Swaps in a minibinder against a Shewanella DUF1579 domain-containing protein

Target sequence, possibly one domain of the protein: MNIKAMAVSSFSTLKHCSVMLLLTSVAIVQTGHTIPLNAQLEAAYAKQERLQSNPLIGTWQLVSGQYLDEKQQWVDYQHLNLRSIKIISDSHFSFTTIKDVQGSKQFWAAGTGTYQFSDKYYIETPELNSFGVAEGAAFKFEYTLKQDKLFTKRIENGVLKEQEVWQRI

Starting binder sequence: MDPYVRDFLESVSQSSYGKEALEEAEKAKSEEEIIRIIEKYAALMLFPRIKAGFLSALNYLRSK

Structure prediction before any mutation:
Amino acid sequence: MNIKAMAVSSFSTLKHCSVMLLLTSVAIVQTGHTIPLNAQLEAAYAKQERLQSNPLIGTWQLVSGQYLDEKQQWVDYQHLNLRSIKIISDSHFSFTTIKDVQGSKQFWAAGTGTYQFSDKYYIETPELNSFGVAEGAAFKFEYTLKQDKLFTKRIENGVLKEQEVWQRI
Amino acid sequence: MDPYVRDFLESVSQSSYGKEALEEAEKAKSEEEIIRIIEKYAALMLFPRIKAGFLSALNYLRSK
Repeated sequence: MNIKAMAVSSFSTLKHCSVMLLLTSVAIVQTGHTIPLNAQLEAAYAKQERLQSNPLIGTWQLVSGQYLDEKQQWVDYQHLNLRSIKIISDSHFSFTTIKDVQGSKQFWAAGTGTYQFSDKYYIETPELNSFGVAEGAAFKFEYTLKQDKLFTKRIENGVLKEQEVWQRI
Repeated sequence: MDPYVRDFLESVSQSSYGKEALEEAEKAKSEEEIIRIIEKYAALMLFPRIKAGFLSALNYLRSK
């Protein structure tokens, strides 16, 4: 029996225990890194998947709009001098609108809530709002996405009431 | 009339109710009358974007 072989075998056993401890330590370190890294990667993957399945996600700036007045005449938003930004996340929307007149800024409206969407409809439920909408009330829009533009229409009882154009920024 | 309220009413005066609101407010003799006028047209306004403006103006006047 070679004493050198027994020493190498005992050292191999110690190396095997060390490898198991190293694998345990590496597993702890890699599990620590893998768990936080895997959690980060899973969160990033889920975010990417939601973005691919929900093209409304983004930051949008109001470009133009029109509404039908009480005499059935279309009135353009241009005269209101509004600036509005809407952020749509995977679960919520939030917008702020101000009126900007020669450097003077007035609060106009804000709303934050949840939304539902389909291929044709986008439905906001503004839980937090400045415009007197009761909790649970909803605003239903037909929408179209064309490149970096979002076109929305609000229809009530078959009548177009409002239409807006938003630009992705 | 408060300058911010005048600017608001002028901005919305392209519509029939906005025009009526401005005309009534120009005849008002007190800020309390203007508050009542804005409250009246806020209730009548069905278009969310314009109604929001009336409600913002009303809140401004009531918080002074």

All the structures and binding effects here are computed predictions, and none has been measured.

How does Gly18→Arg, in the binder's second helix, look for binding? Very poor: predicted binding deteriorates sharply. Gly18 only grazes the target's Glu70. Arginine might seem a natural partner for that acid, but the mutant has no reliable docking position, perhaps because a long side chain cannot fit where glycine sits.

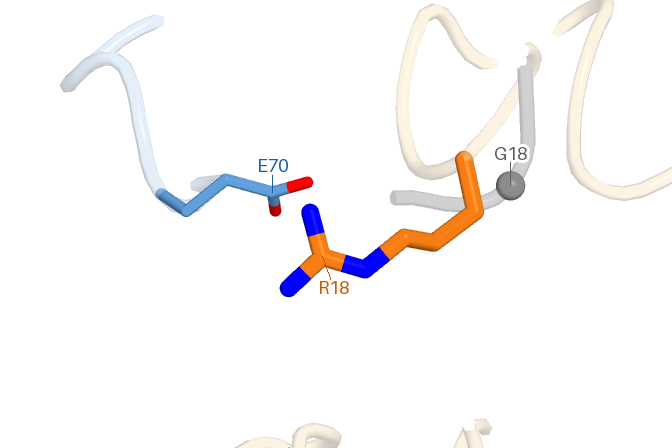
Gly18→Arg overlaid on the earlier pose near Glu70, with the old side chain gray, the new one orange and target residues blue. In every panel, a dashed line is a polar contact in that particular model; only those that persist from model to model count as bonds in the text.

If a mutant with Pro48→Val and Gly53→Phe, both in the binder's fourth helix, were made, would it lose grip? Yes, its predicted grip loosens greatly. Pro48 rests on the target's Phe139, and Gly53 lies just within reach of the target's Trp108. The mutant cannot be placed with confidence. Losing proline's rigidity or crowding the tryptophan could each be responsible.

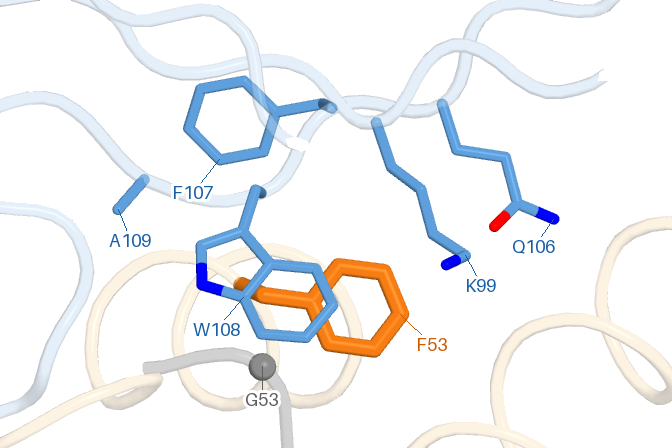
Gly53→Phe overlaid on the earlier pose, with target residues Phe107, Trp108 and Ala109.

Would Phe47→Leu and Ile50→Arg strengthen the binder's hold? No, they are predicted to weaken it severely. Phe47, in the loop before the fourth helix, lies against the target's Tyr67, Leu68 and Asp69, while Ile50, within that helix, meets the target's Tyr67 and Leu80. No dependable pose emerges. A charge in this oily patch is a plausible cause, though the swaps are not tested separately.

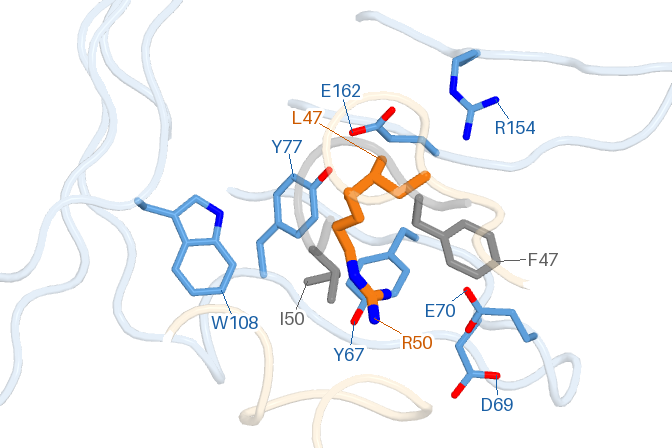
Phe47→Leu and Ile50→Arg, with target residues Tyr67, Tyr77 and Trp108.

Before a mutant with Asp7→Gly, Ser11→Glu, Gln14→His and Arg49→Met is ordered, should we expect it to hurt binding? Yes, predicted binding suffers. In the binder's first helix, Gly7 gives up packing on the target's Val101, while Glu11 replaces serine's hydrogen bond to the target's Lys99 with a salt bridge. His14, in the following loop, stays against the target's His79.

In the binder's fourth helix, Met49 keeps arginine's packing on the target's Tyr77 and Leu82 but loses its salt bridge to Glu164. The binder's Ile50 and Ser56 also lose some packing. The new bridge does not rescue the set, and no single swap can be blamed.

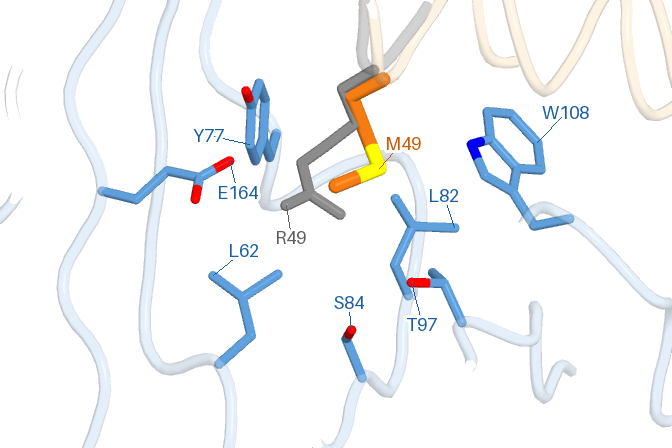
Arg49→Met, with target residues Tyr77, Leu82, Trp108 and Glu164.

How does Asp7→Glu look for binding? Unremarkable, with predicted binding about unchanged. The longer acid in the binder's first helix still leans on the target's Val101 and now forms a salt bridge with its Lys99. Ion pairs near water often add little, which may apply here. The starting design remains the running best.

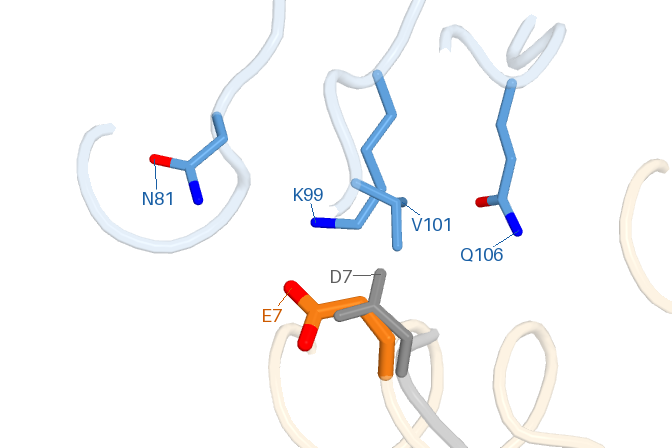
Asp7→Glu, with target residues Lys99 and Val101.

If the Ser56→Ala mutant were made, would it lose grip on the target? No, its grip is predicted to tighten. Ser56, in the binder's fourth helix, hydrogen-bonds to the backbone of the target's Phe107 and nestles against Phe107 and Trp108. Alanine gives up the bond and keeps the packing. It favors a helix and has no hydroxyl to strip of water, which probably suits this aromatic surface. The mutant becomes the running best.

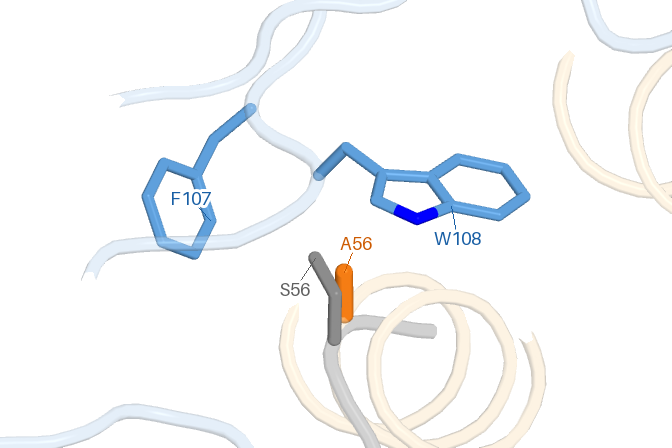
Ser56→Ala, with target residues Phe107 and Trp108.

Would Asp7→Phe, Tyr17→Gln, Ile50→Val and Lys51→Glu strengthen the grip? No, the predicted grip is far weaker. In the running best, the binder's Asp7 pairs with the target's Lys99, and Tyr17, in the second helix, packs and forms a backbone hydrogen bond with the target's Glu70. On the binder's fourth helix, Ile50 covers the target's Tyr67 and Leu80, and Lys51 skims its Phe131. The mutant's placement is uncertain, so lost charge pairing and reduced packing are only candidate explanations.

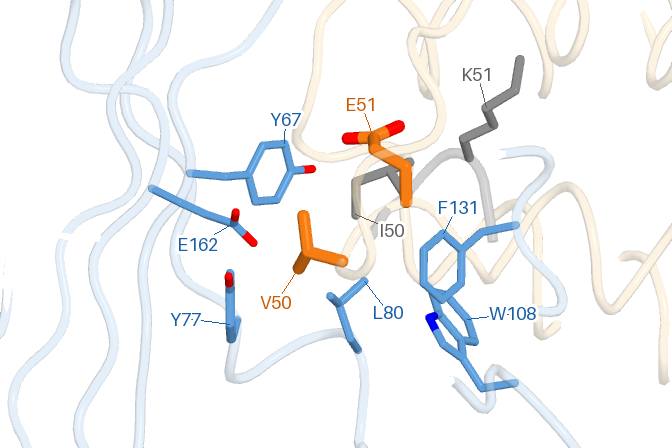
Ile50→Val and Lys51→Glu overlaid on the earlier pose, with target residues Tyr67, Leu80 and Phe131.

Before Ser15→Arg goes on an order sheet, is it expected to hurt binding? Yes, predicted binding suffers badly. Ser15 sits in the loop between the binder's first two helices, against the target's Tyr67. With arginine there, no convincing complex forms, suggesting that the spot has little room.

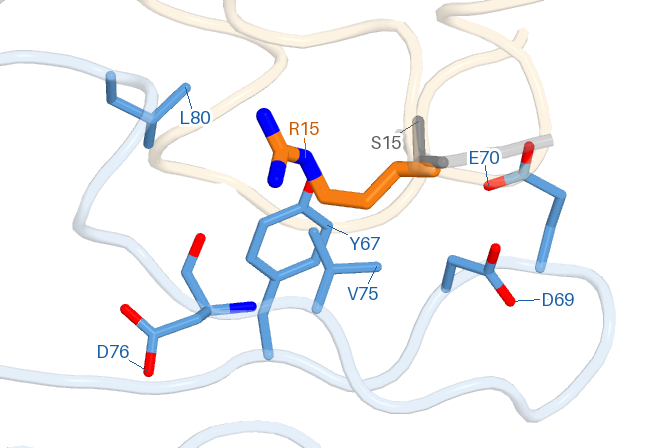
Ser15→Arg overlaid on the earlier pose, with target residues Tyr67, Asp69 and Val75.

How does Pro48→Leu look for binding? Very poor, with a steep predicted decline. Pro48 begins the binder's fourth helix and contacts the target's Phe139. Leucine is also nonpolar, yet it leaves the pose unresolved. Together with the earlier valine mutant, this suggests that proline's compact ring or its constraint on the backbone matters.

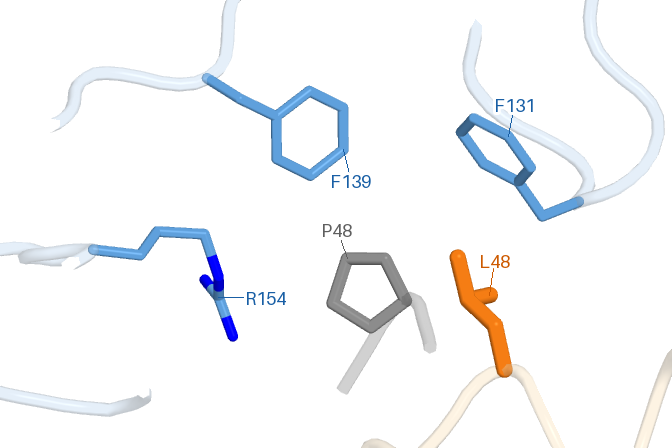
Pro48→Leu overlaid on the earlier pose, with target residues Phe131, Phe139 and Arg154.

If Ser11→His, Ser15→Trp, Leu55→Tyr and Ala56→Phe were combined, would the binder lose grip? Yes, by a wide margin in the prediction. The binder's Ser11 hydrogen-bonds to the target's Lys99 and its Ser15 touches Tyr67, while its fourth helix sets Leu55 on the target's Phe131 and Ala56 on Phe107 and Trp108. Every swap adds a ring, and no trustworthy pose remains, possibly because these surfaces already fit closely.

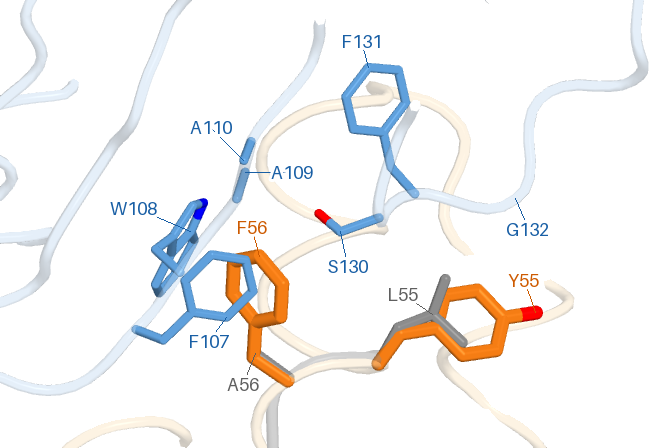
Ala56→Phe and Leu55→Tyr overlaid on the earlier pose, with target residues Phe107, Trp108 and Phe131.

Would Ala52→Glu and Leu55→His strengthen the binder's hold? No, they weaken it in the prediction. Both fourth-helix positions still touch the target's Phe131, and Glu52 also reaches its Ala109. But the binder shifts: its Pro48 meets the target's Glu162, its Ser15 leaves Tyr67, and its Ser16 loses hydrogen bonding to Asp69. Polar groups may sit poorly on the phenylalanine and disturb contacts farther away.

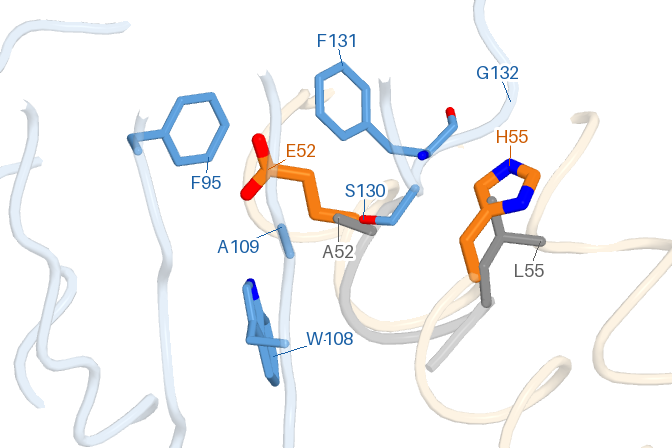
Ala52→Glu and Leu55→His, with target residues Ala109 and Phe131.

Before anyone orders Asp7→Phe with Arg49→Tyr, is the pair expected to hurt binding? Yes, predicted binding falls heavily. The swaps remove the acid that pairs with the target's Lys99 and the base that pairs with its Glu164. The mutant finds no settled pose. A stiff ring may fit badly where the binder's Arg49 runs along the target's Tyr77, but Phe7 also appeared in an earlier poor mutant and could be responsible.

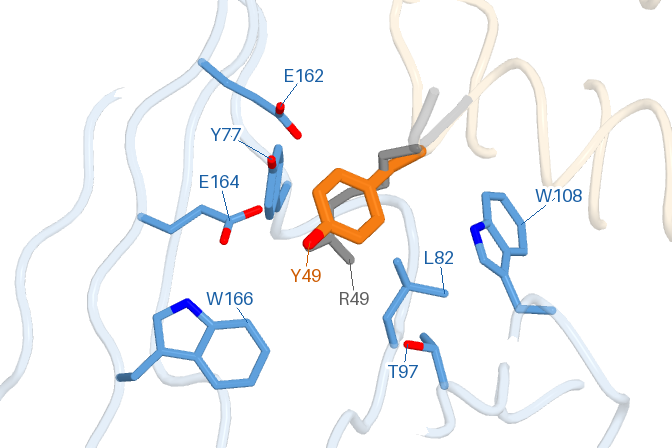
Arg49→Tyr overlaid on the earlier pose, with target residues Tyr77, Trp108 and Glu164.

How do Asp7→Leu, Phe8→Gln, Ser11→Thr and Phe47→Trp look for binding? Very poor: the computed binding is much worse. The binder's first helix loses the acid facing the target's Lys99 and the ring on its Trp108, and the serine bonded to Lys99 gains a branch. Trp47 adds bulk to a binder loop lying along the target's Leu68, Asp69 and Glu70. With no credible pose, these effects cannot be separated.

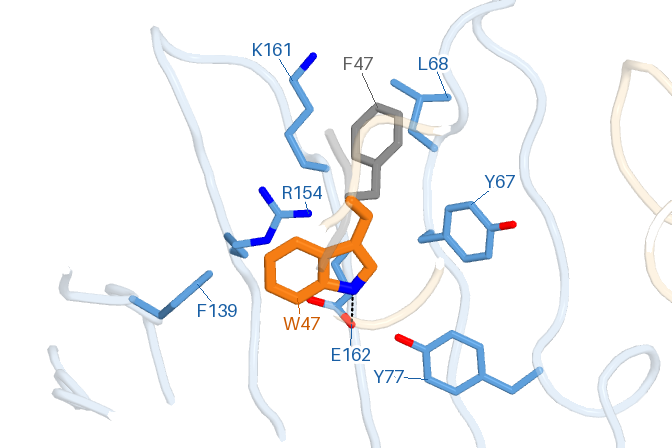
Phe47→Trp, with target residues Tyr67, Leu68 and Glu162.

If the Ser15→Phe mutant were made, would it lose grip? Yes, its predicted grip loosens drastically. A ring on this binder loop could in principle stack on the target's Tyr67, but the mutant has no well-defined pose. Since arginine fares similarly, size seems a likelier problem than charge.

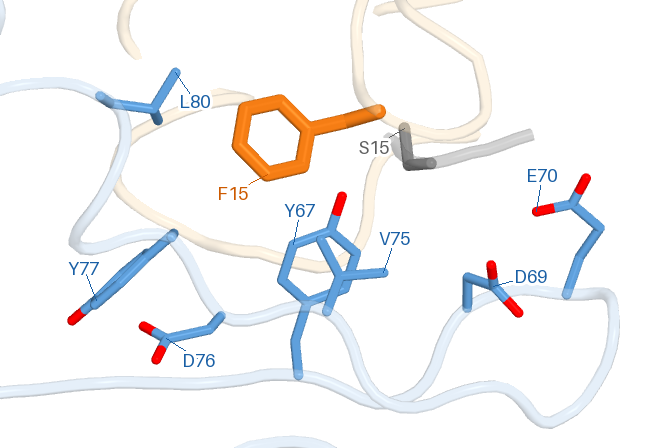
Ser15→Phe overlaid on the earlier pose, with target residues Tyr67, Asp69 and Val75.

Would Phe8→Met, Ser15→Thr, Ala52→Val and Tyr60→Leu strengthen the grip? No, the modelled grip is much weaker. The binder's Phe8 lies on the target's Trp108, Ser15 on its Tyr67 and Ala52 on its Phe131, while Tyr60, late in the fourth helix, just brushes its Gln106. The mutant's docking is unreliable. Branching at positions 15 and 52 may crowd tight spots, or the ring at 8 may be missed.

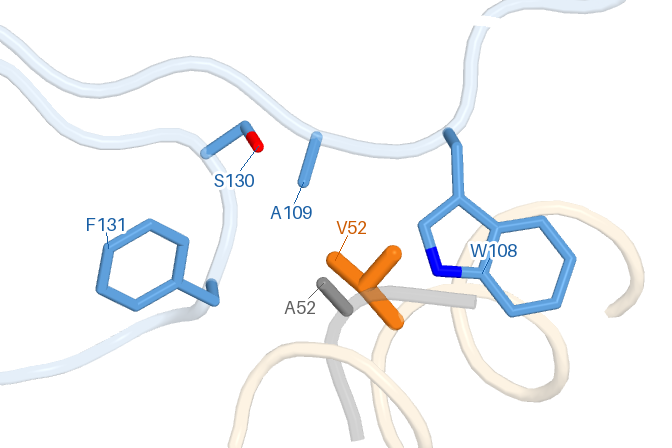
Ala52→Val, with target residues Trp108, Ala109 and Phe131.

Before Asp7→Glu, Gln14→Lys, Ser15→Gly and Phe47→His go on an order sheet, are they expected to hurt binding? No, they are predicted to help. The binder's Glu7 keeps the packing on the target's Val101, though without the salt bridge to Lys99, and Lys14 stays on the target's His79. Gly15 only skirts the target's Tyr67, Asp69 and Val75, while the neighboring binder residue Ser16 gains packing on Asp69.

His47 moves the contacts of its loop position from the target's Leu68, Asp69 and Glu70 to Tyr67 and Glu162, hydrogen-bonding to the latter as phenylalanine's ring cannot. That bond and the extra room at 15 are plausible contributors, but neither is isolated. All four swaps join Ala56 in the running best.

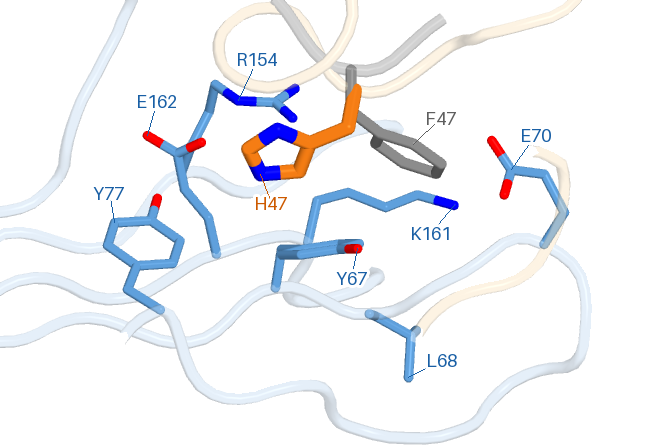
Phe47→His, with target residues Tyr67 and Glu162.

How do Leu46→Ala and Arg49→Leu look for binding? Very promising: predicted binding improves greatly. In the binder's loop, Ala46 loses leucine's backbone hydrogen bond to the target's Glu70, while the binder's Tyr17 regains one to that residue. Leu49 gives up arginine's hydrogen bond to the target's Tyr77 and salt bridge to Glu164, but keeps the packing on Tyr77 and Leu82 and the backbone bond to Trp108. The binder's Ala52 also gains contact with the target's Ala109.

Leucine may fill this largely nonpolar site without the cost of burying a charge. However, methionine made similar contacts in a poorer mutant with other swaps, and Ala46 may share the credit. Both swaps are kept.

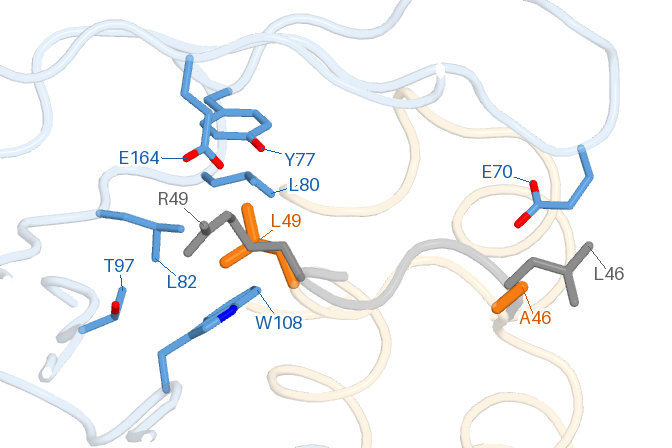
Arg49→Leu and Leu46→Ala, with target residues Glu70, Tyr77, Leu82 and Trp108.

This mutant is the overall best, with a confidently modelled interface and far better predicted binding than the start. It carries Asp7→Glu, Gln14→Lys, Ser15→Gly, Leu46→Ala, Phe47→His, Arg49→Leu and Ser56→Ala.

Final binder sequence: MDPYVREFLESVSKGSYGKEALEEAEKAKSEEEIIRIIEKYAALMAHPLIKAGFLAALNYLRSK

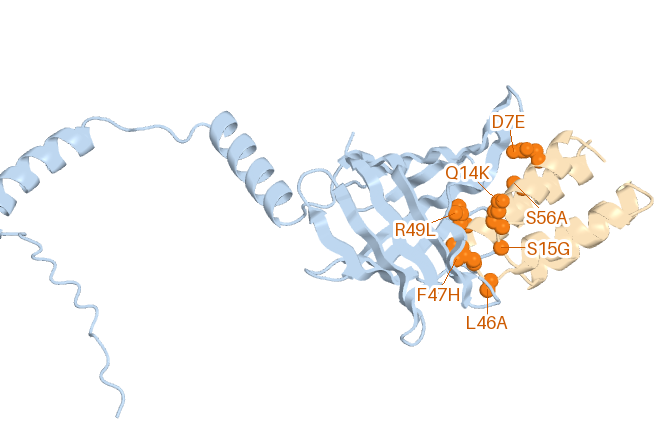
The final complex, with the target pale blue, the binder pale orange and side chains that differ from the start as orange spheres.

The predictions favor a closely fitting, nonpolar face on the binder's fourth helix: Pro48 on the target's Phe139 and Arg154, Leu49 on Tyr77 and Leu82, Ile50 on Tyr67 and Leu80, Ala52 and Leu55 on Phe131, and Ala56 on Phe107 and Trp108. The binder's Phe8 and Val12 add packing on Trp108.

Around this core, the favored design has polar partners: an acid at binder position 7 and serine at 11 for the target's Lys99, Ser16 for Asp69, the backbone of Tyr17 for Glu70, and His47 for Glu162. Of the gains, only Ala56 is established by a single swap.

The predictions argue most directly against large side chains at binder positions 15 and 18 and against replacing Pro48. Combined swaps also caution against rings at 53 and 56, a charge at 50 and polar residues facing the target's Phe131. Overall, they favor a snug fit over added bulk or extra salt bridges.